The target was a phosphoesterase with this sequence: MLIGIMSDTHDNLPAIRKAVEFFNERNVDLVIHAGDYVAPFVARELKKLKAPLKGVFGNNDGERKGLYEALGIYDELIELEADGMKIAVTHGTNEVLVKALAHSRLYDVVVVGHTHRYEIQEVGRTVLVNPGEVCGYVTGVKSVALLDTRKREVQIINIDNGELLGAMSL

The starting nanobody, numbered sequentially along its chain, was: EVQLVESGGGLVQPGRSLTLSCAASGFTVSNKMMGWYRQAPGKQRELVAAIDRRKPIYADSVKGRFTISRDNAKNSIYLQMNSLRPEDTALYYCARGAITQGDSGTVWGQGTQVTVSS

In silico complex, binder last:
């Protein structure tokens, strides 16, 4: 299963469109959004994804009813399993929660956002993945992640030029 | 003191090969996350190849042409660069550390220049 991972889109519709086109071109099987959409109107671009979207709320997501109705987002923490890989997703506003999830030994991957900075870090048996920001407002770099559950590898990709920014084997 | 020292850069004609070396001191490279990055003029630094405890990973632009390797006895990593192209012209860096945006938590070498031109 090839999973697209994005976060911190912050209403940047042109950047969201690029991320959607990138994931569709790569034929990902699922997209995870780790929060900070922010407004429900971003759904008009996100609904162009060929793959299902799953996600969590971030700290700037104030229109939660609208996000639920438009995109089915309902919680601040979700869990999923793909090819035996256990994945937790949370935005990362609560650093204690992130540490607890990463050290719990329950997950192979913990997906976060919030910091706008991409990161791949080993924490015991768990890999912490932050795809960075789609919006580019904080760092100037627009990025997403690709998680391949069969090859067991994760990549961070610049969506403006397709360049590889980081990668790790799981 | 942790240090990474790159060597093997230079001026080379298109289609030729170079081997970059990175000698580490102050730590052992075995089982460490190690990588080669490059930065062309006016561009952001990009990951070229990475090696950790499993298999190497390559940027799409260099797959099939470049090979990263590790020699634990020499405490070194290498980048074999074959079929070089002008677009491979860049300052090449050896790195150790977490993959994080903005250098935080990463130890960098000084870099070695590779120039591919007629």
């Amino acid at each position: 299963m090839l999973i697209g991972i994005m976060s911190d889109t912050h209403d940047n519709l042109p950047a969201i469109r690029k991320a959607v086109e990138f994931f569709n071109e790569r034929n990902v099987d699922l997209v995870i959004h780790a929060g900070d959409y922010v407004a429900p109107f971003v759904a008009r671009e996100l609904k162009k994804l060929k793959a299902p979207l799953k996600g969590v709320f971030g700290n700037n997501d104030g229109e939660r009813k609208g996000l639920y109705e438009a995109l089915g987002i309902y919680d601040e923490l979700i869990e999923l399993e793909a090819d035996g890989m256990k994945i937790a997703v949370t935005h990362g506003t609560n650093e204690v929660l992130v540490k607890a999830l990463a050290h719990s030994r329950l997950y192979d991957v913990v997906v976060v956002g919030h910091t706008h900075r991409y990161e791949i870090q080993e924490v015991g048996r768990t890999v912490l993945v932050n795809p960075g920001e789609v919006c580019g407002y904080v760092t100037g770099v627009k990025s997403v992640a690709l998680l391949d559950t069969r090859k067991r590898e994760v990549q961070i990709i610049n969506i403006d030029n397709g360049e590889l920014l980081g990668a790790m084997s799981l | 003191e942790v240090q990474l020292v790159e060597s093997g850069g230079g001026l080379v004609q298109p289609g030729r090969s170079l081997t970059l070396s990175c000698a580490a001191s102050g730590f052992t490279v075995s089982n460490k996350m190690m990588g080669w990055y490059r930065q062309a003029p006016g561009k952001q630094r990009e990951l070229v190849a990475a090696i950790d405890r499993r298999k190497p990973i390559y940027a799409d632009s260099v797959k099939g042409r470049f090979t990263i390797s590790r020699d634990n006895a020499k405490n070194s990593i290498y980048l074999q660069m074959n079929s070089l192209r002008p677009e491979d012209t860049a300052l090449y860096y050896c790195a150790r550390g977490a993959i994080t945006q903005g250098d935080s938590g990463t130890v960098w070498g000084q870099g070695t220049q590779v120039t591919v031109s007629s």

All structures and outcomes described here were predicted by a model, and none was measured.

## Position 57

The first mutant had tryptophan in place of Ile57, in CDR2. The starting design could not be placed reliably on the target, so its contacts were unknown. Predicted binding was impaired. The mutant's placement was also uncertain, leaving the loss unexplained.

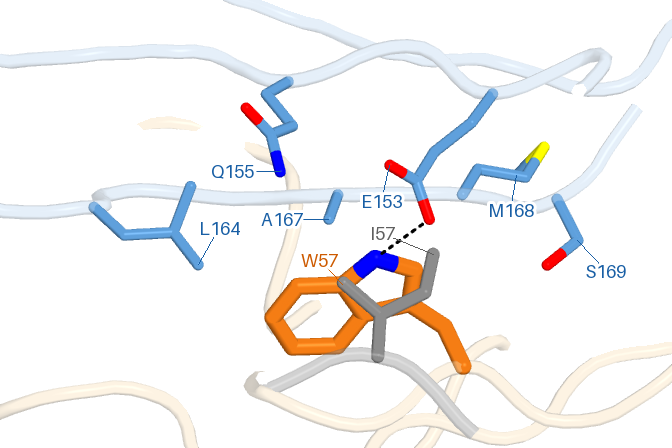
Tryptophan (orange) in place of Ile57 (gray), with target residues including Glu153, Ala167 and Met168 (blue). In every panel, a dashed line is a polar contact in that particular model; the text follows the consensus of the predictions, so the two can differ.

## Positions 55 and 58

Given arginine in place of Lys55 and histidine in place of Tyr58, both in CDR2, predicted binding stayed about level, and the starting design was retained. Arg55 formed a salt bridge with the target's Glu153, hydrogen-bonded to its Lys151 backbone and touched its Ser169, without evident benefit. His58 made no lasting contact.

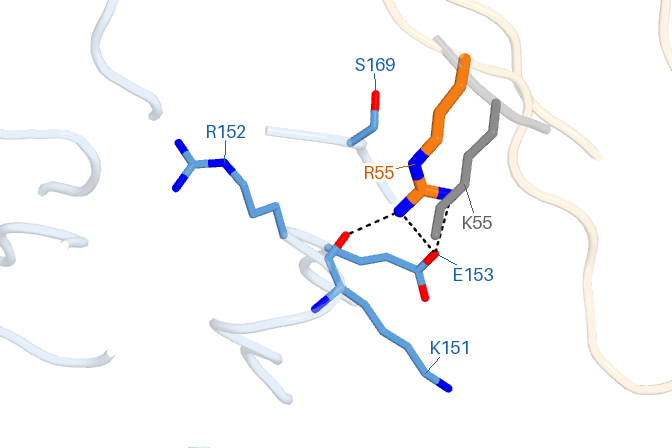
Arginine in place of Lys55, with target Lys151, Glu153 and Ser169.

## Position 99

With leucine in place of Ile99, in CDR3, modelled binding appeared unaffected. Neither isomer gave a dependable binding geometry, and the mutation was set aside.

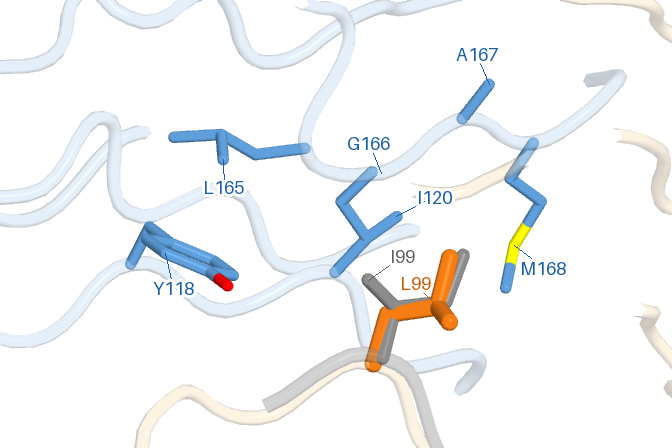
Leucine in place of Ile99, with target Tyr118, Ile120 and Gly166.

## Positions 53 and 54

When CDR2 received phenylalanine in place of Arg53 and tryptophan in place of Arg54, predicted binding was weakened. No reliable complex emerged to explain why aromatic rings fared worse than positive charges.

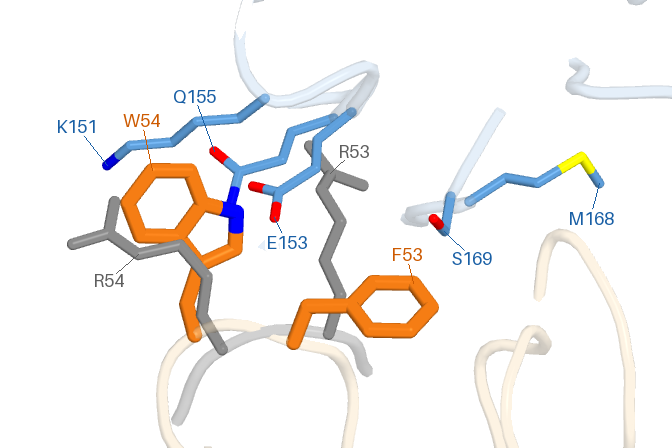
Phenylalanine and tryptophan in place of Arg53 and Arg54, with target Glu153, Met168 and Ser169 and the old binder overlaid on the new pose.

## Positions 55, 98 and 99

This mutant of the starting design had glycine in place of Lys55, valine in place of Ala98 and valine in place of Ile99. Its predicted hold tightened, making it the best design so far. In CDR3, Val98 met target Gln121, while Val99 lay against target Tyr118, Ile120 and Gly166 and shared a backbone hydrogen bond with Ile120. Gly55 had no stable partner. A compact hydrophobic residue plausibly suited position 99, although the three contributions could not be separated.

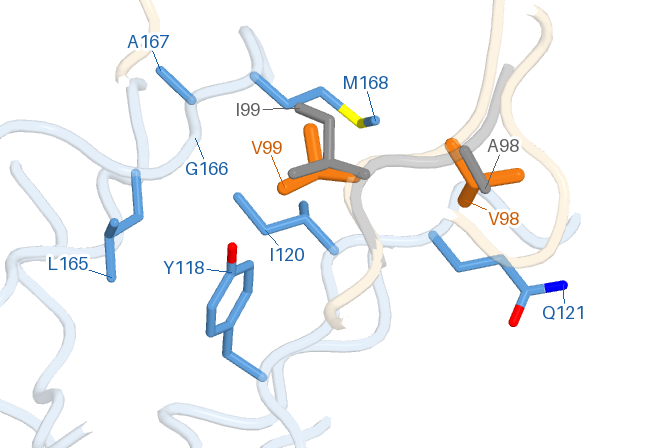
Valines in place of Ala98 and Ile99, with target Tyr118, Ile120 and Gln121.

## Position 33

In CDR1, Met33 rested against target Met168. With asparagine in place of Met33, computed binding got better, and the mutation was kept. Asn33 only grazed target Glu122 and Met168. A shorter, polar side chain may have sat more comfortably near the glutamate, but such light contacts did not establish a cause.

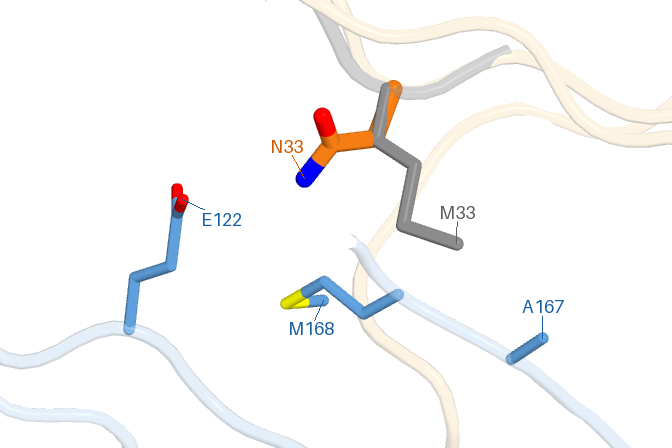
Asparagine in place of Met33, with target Glu122, Ala167 and Met168.

## Positions 50, 54 and 101

Next came isoleucine in place of Ala50, aspartate in place of Arg54 and methionine in place of Gln101. Ala50 had brushed target Ala167, and Arg54 had touched target Ser169 and hydrogen-bonded to the Leu170 backbone. Gln101 had contacted target Arg117, Tyr118 and Thr139, hydrogen-bonding to the latter two. Predicted binding was severely impaired, and the binder had no reliable placement. Lost side-chain hydrogen bonds may have contributed.

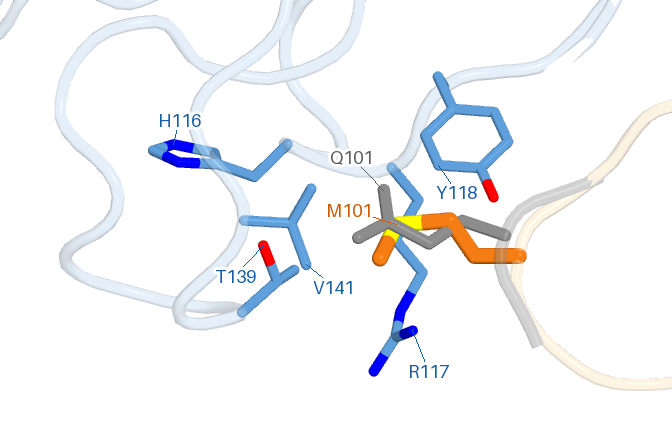
Methionine in place of Gln101, with target Arg117, Tyr118 and Thr139.

## Positions 54 and 57

Glutamine was put in place of Arg54, which had bound the target's chain end near its like-charged Arg152, and asparagine in place of Ile57, which had leaned on target Glu153, Ala167 and Met168. Predicted binding dropped sharply, and the complex became uncertain. Any relief of repulsion was perhaps outweighed by losing arginine's reach, isoleucine's hydrophobic surface, or both.

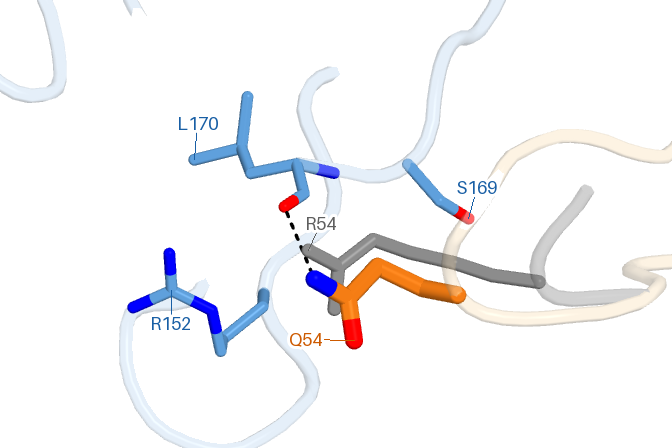
Glutamine in place of Arg54, with target Arg152, Ser169 and Leu170.

## Positions 52, 59 and 101

This mutant combined phenylalanine in place of Asp52, leucine in place of Ala59 and aspartate in place of Gln101. Asp52 had hydrogen-bonded to target Ser169, Ala59 had touched target Leu164, and Gln101 had bonded to target Tyr118 and Thr139. Modelled binding appeared greatly diminished. Without a trustworthy structure, broken hydrogen bonds and crowding remained only possible causes.

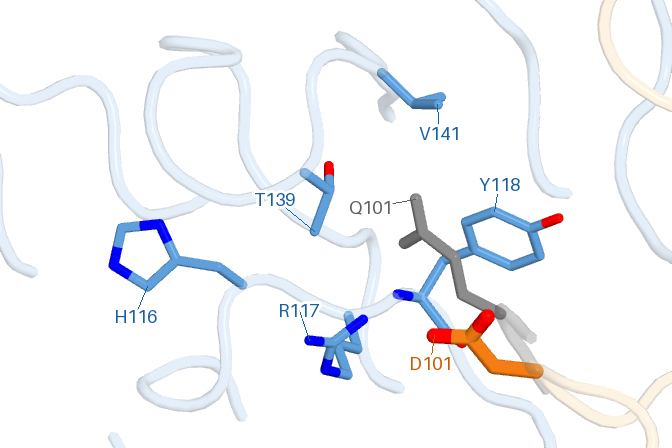
Aspartate in place of Gln101, with target Arg117, Tyr118 and Thr139.

## Positions 98 and 100

Val98 now only skimmed target Ile120 and Gln121, while Thr100 lay against target Glu119. When alanine in place of Val98 and serine in place of Thr100 entered the best design so far, predicted binding improved, and both were carried forward. The restored Ala98 settled against target Gln121, and Ser100 lightly touched target Tyr118 and Glu119. Removing branched side chains may have let CDR3 seat more easily.

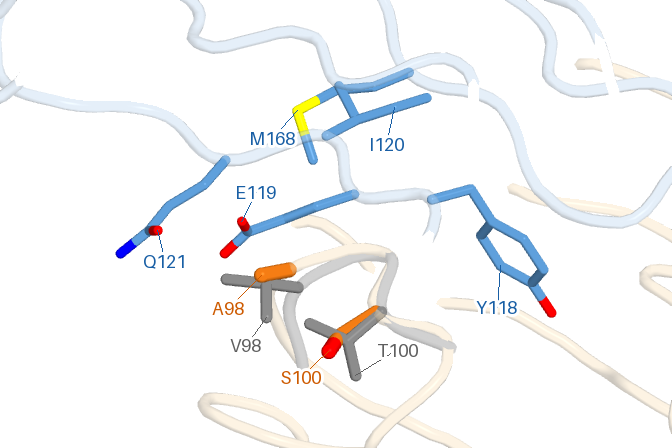
Alanine and serine in place of Val98 and Thr100, with target Glu119 and Gln121.

## Positions 50, 52 and 99

The mutations were isoleucine in place of Ala50, tyrosine in place of Asp52 and phenylalanine in place of Val99. The old residues had met, respectively, the target's Ala167, Ser169 and Ile120 patch. The predicted hold loosened greatly. Ile50 pressed on target Ala167, Tyr52 switched its hydrogen bonding to target Glu122, and Phe99 kept target Ile120 but exchanged Tyr118 and Gly166 for Met168. Elsewhere, binder Gln44 and Ala98 lost contacts, while Gly55 and Asp60 gained polar ones, suggesting that the added bulk displaced the binder.

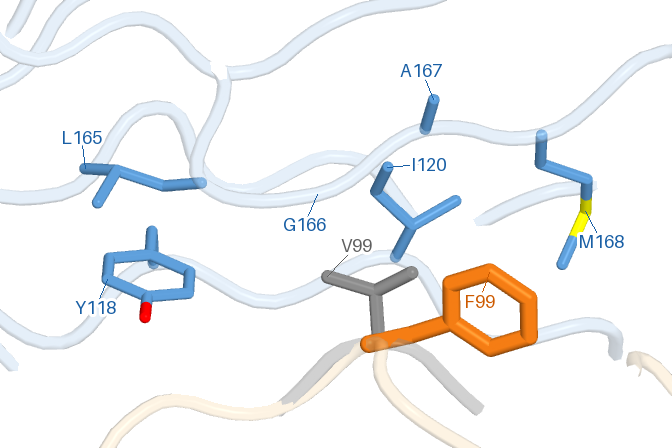
Phenylalanine in place of Val99, with target Tyr118, Ile120 and Met168.

## Position 102

Gly102, in CDR3, had no persistent contact. With aspartate in its place, computed binding got better, and this became the best design so far. Asp102 lay against target Arg117. Their opposite charges probably helped, although no salt bridge was modelled.

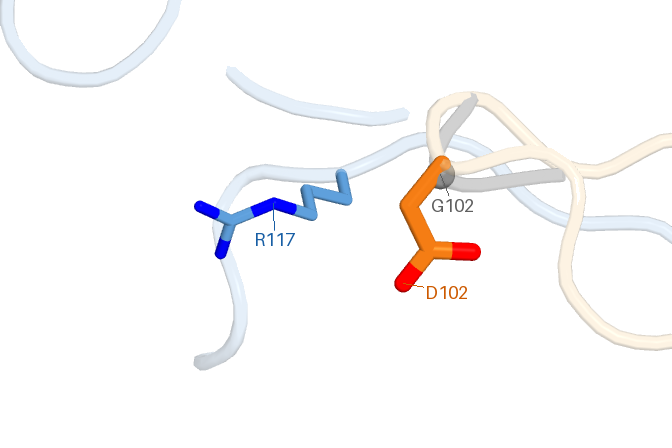
Aspartate in place of Gly102, with target Arg117.

## Position 99 revisited

Isoleucine was restored in place of Val99, which had contacted target Tyr118, Ile120 and Gly166. Predicted binding was impaired. Ile99 kept those partners and the backbone hydrogen bond, but Ala98 lost target Gln121 and Asp102 lost target Arg117. One extra carbon seemed enough to disturb neighbouring parts of the loop.

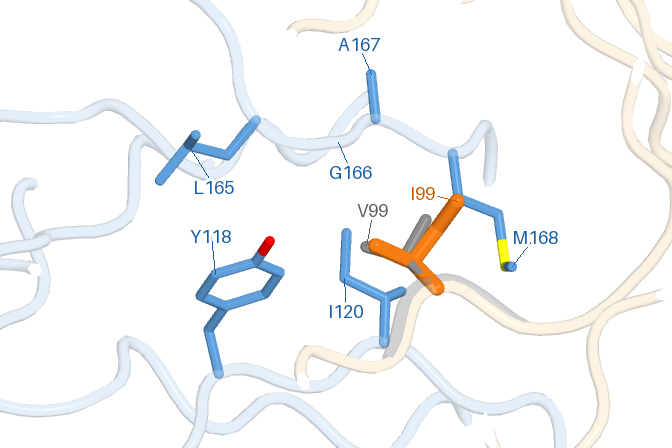
Isoleucine in place of Val99, with target Tyr118, Ile120 and Gly166.

## Positions 59, 98 and 99

This mutant had methionine in place of Ala59, threonine in place of Ala98 and methionine in place of Val99. The old residues had touched the target's Leu164, Gln121 and Ile120 patch, respectively. Predicted binding dropped steeply, and no dependable complex was found. All three side chains had grown, so crowding was plausible, though none could be singled out.

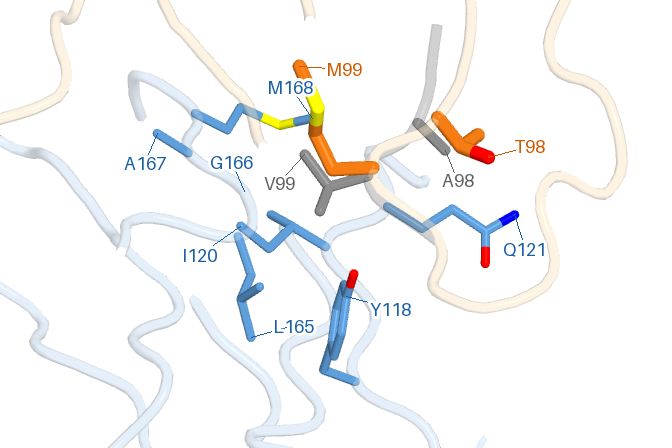
Threonine and methionine in place of Ala98 and Val99, with target Ile120 and Gln121.

## Position 98

With serine in place of Ala98, which had rested on target Gln121, modelled binding appeared essentially unaffected, and alanine was retained. Ser98 made only glancing contact with target Ile120, Gln121, Glu122 and Met168, and Asp102 parted from target Arg117. Serine's small size may explain why it was tolerated.

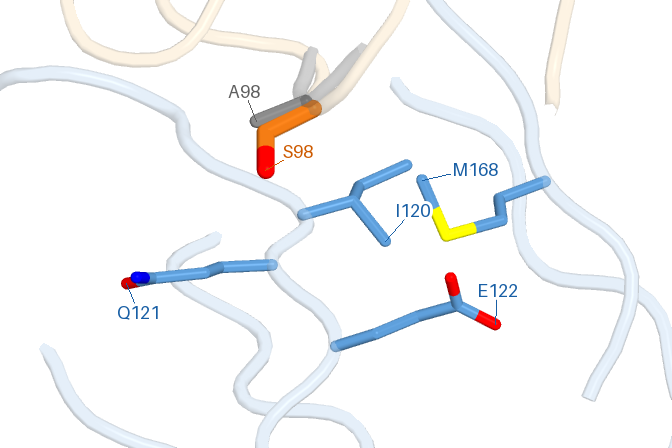
Serine in place of Ala98, with target Ile120, Gln121, Glu122 and Met168.

## Positions 55, 99 and 105

The best design so far next received lysine in place of Gly55, isoleucine in place of Val99 and tyrosine in place of Gly105. Of these, only Val99 had steadily touched the target, around its Ile120. Predicted binding was greatly weakened. Lys55 gained contacts including a salt bridge to target Glu153, Ile99 kept valine's partners, and Tyr105 found none. Arg54 left target Arg152 and bonded to the Ser169 backbone. Isoleucine had been unfavorable alone, but the contacts did not explain this larger loss.

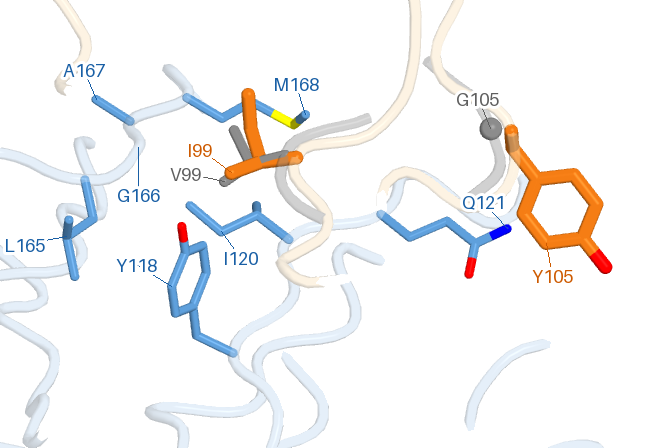
Isoleucine and tyrosine in place of Val99 and Gly105, with target Tyr118, Ile120 and Gln121.

## Positions 99 and 100

Leucine was put in place of Val99, on the target's Ile120 patch, and arginine in place of Ser100, which had grazed target Tyr118 and Glu119. The predicted hold loosened. Arg100 formed a salt bridge with target Glu119 and a hydrogen bond with its Gln121. However, Leu99 traded target Tyr118 and Gly166 for Ala167 and Met168, and binder Ala98 and Asp102 lost their contacts. A shifted loop may have cost more than the new bonds supplied.

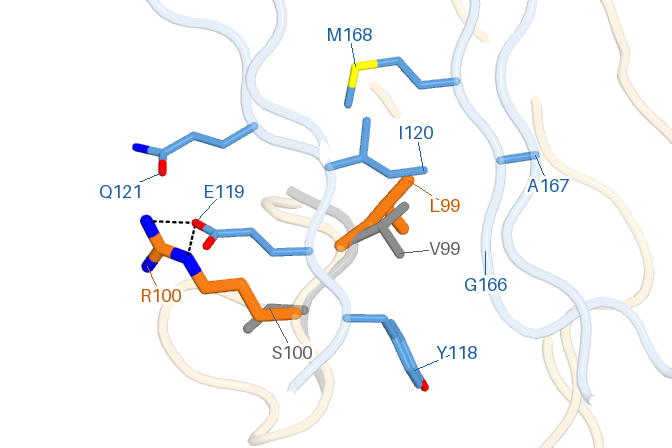
Leucine and arginine in place of Val99 and Ser100, with target Glu119, Ile120 and Gln121.

## What the predictions favored

The best design overall carried asparagine in place of Met33, glycine in place of Lys55, valine in place of Ile99, serine in place of Thr100 and aspartate in place of Gly102. It had a confidently modelled interface and far better predicted binding than the start.

Its sequence was: EVQLVESGGGLVQPGRSLTLSCAASGFTVSNKNMGWYRQAPGKQRELVAAIDRRGPIYADSVKGRFTISRDNAKNSIYLQMNSLRPEDTALYYCARGAVSQDDSGTVWGQGTQVTVSS

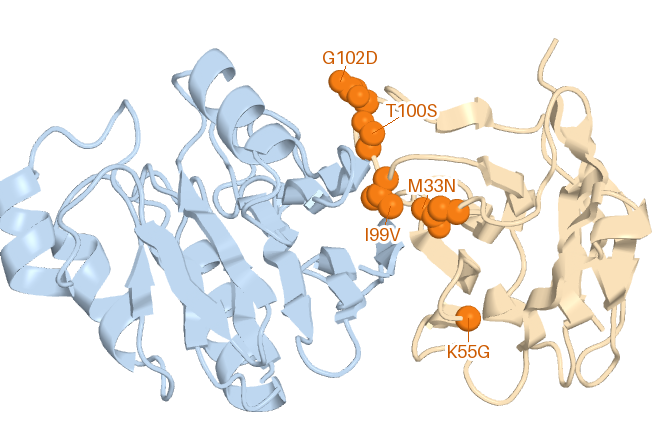
The final complex, with the target pale blue, the binder pale orange and side chains differing from the start as orange spheres.

Along target residues 117 to 121, the predictions favored a compact CDR3, with a small residue at 98, valine at 99, serine at 100 and aspartate at 102. Gln101 supplied hydrogen bonds, although it was never mutated alone. In CDR1, asparagine was preferred to methionine at 33.

In CDR2, the favored design bound the target's chain end through hydrogen bonds from Asp52 and Arg54 and nonpolar contacts from Ile57 and Ala59, while Arg53 paired with target Glu122. These too were changed only in combination. The framework added a salt bridge from Lys43 to target Glu163 and a backbone hydrogen bond from Leu47 to target Leu164.

The predictions argued against enlarging Val99, combining bulky replacements at close contacts, or replacing the hydrogen-bonding residues. New salt bridges did not rescue mutants that also enlarged Val99, suggesting that fit should come before added charge pairs.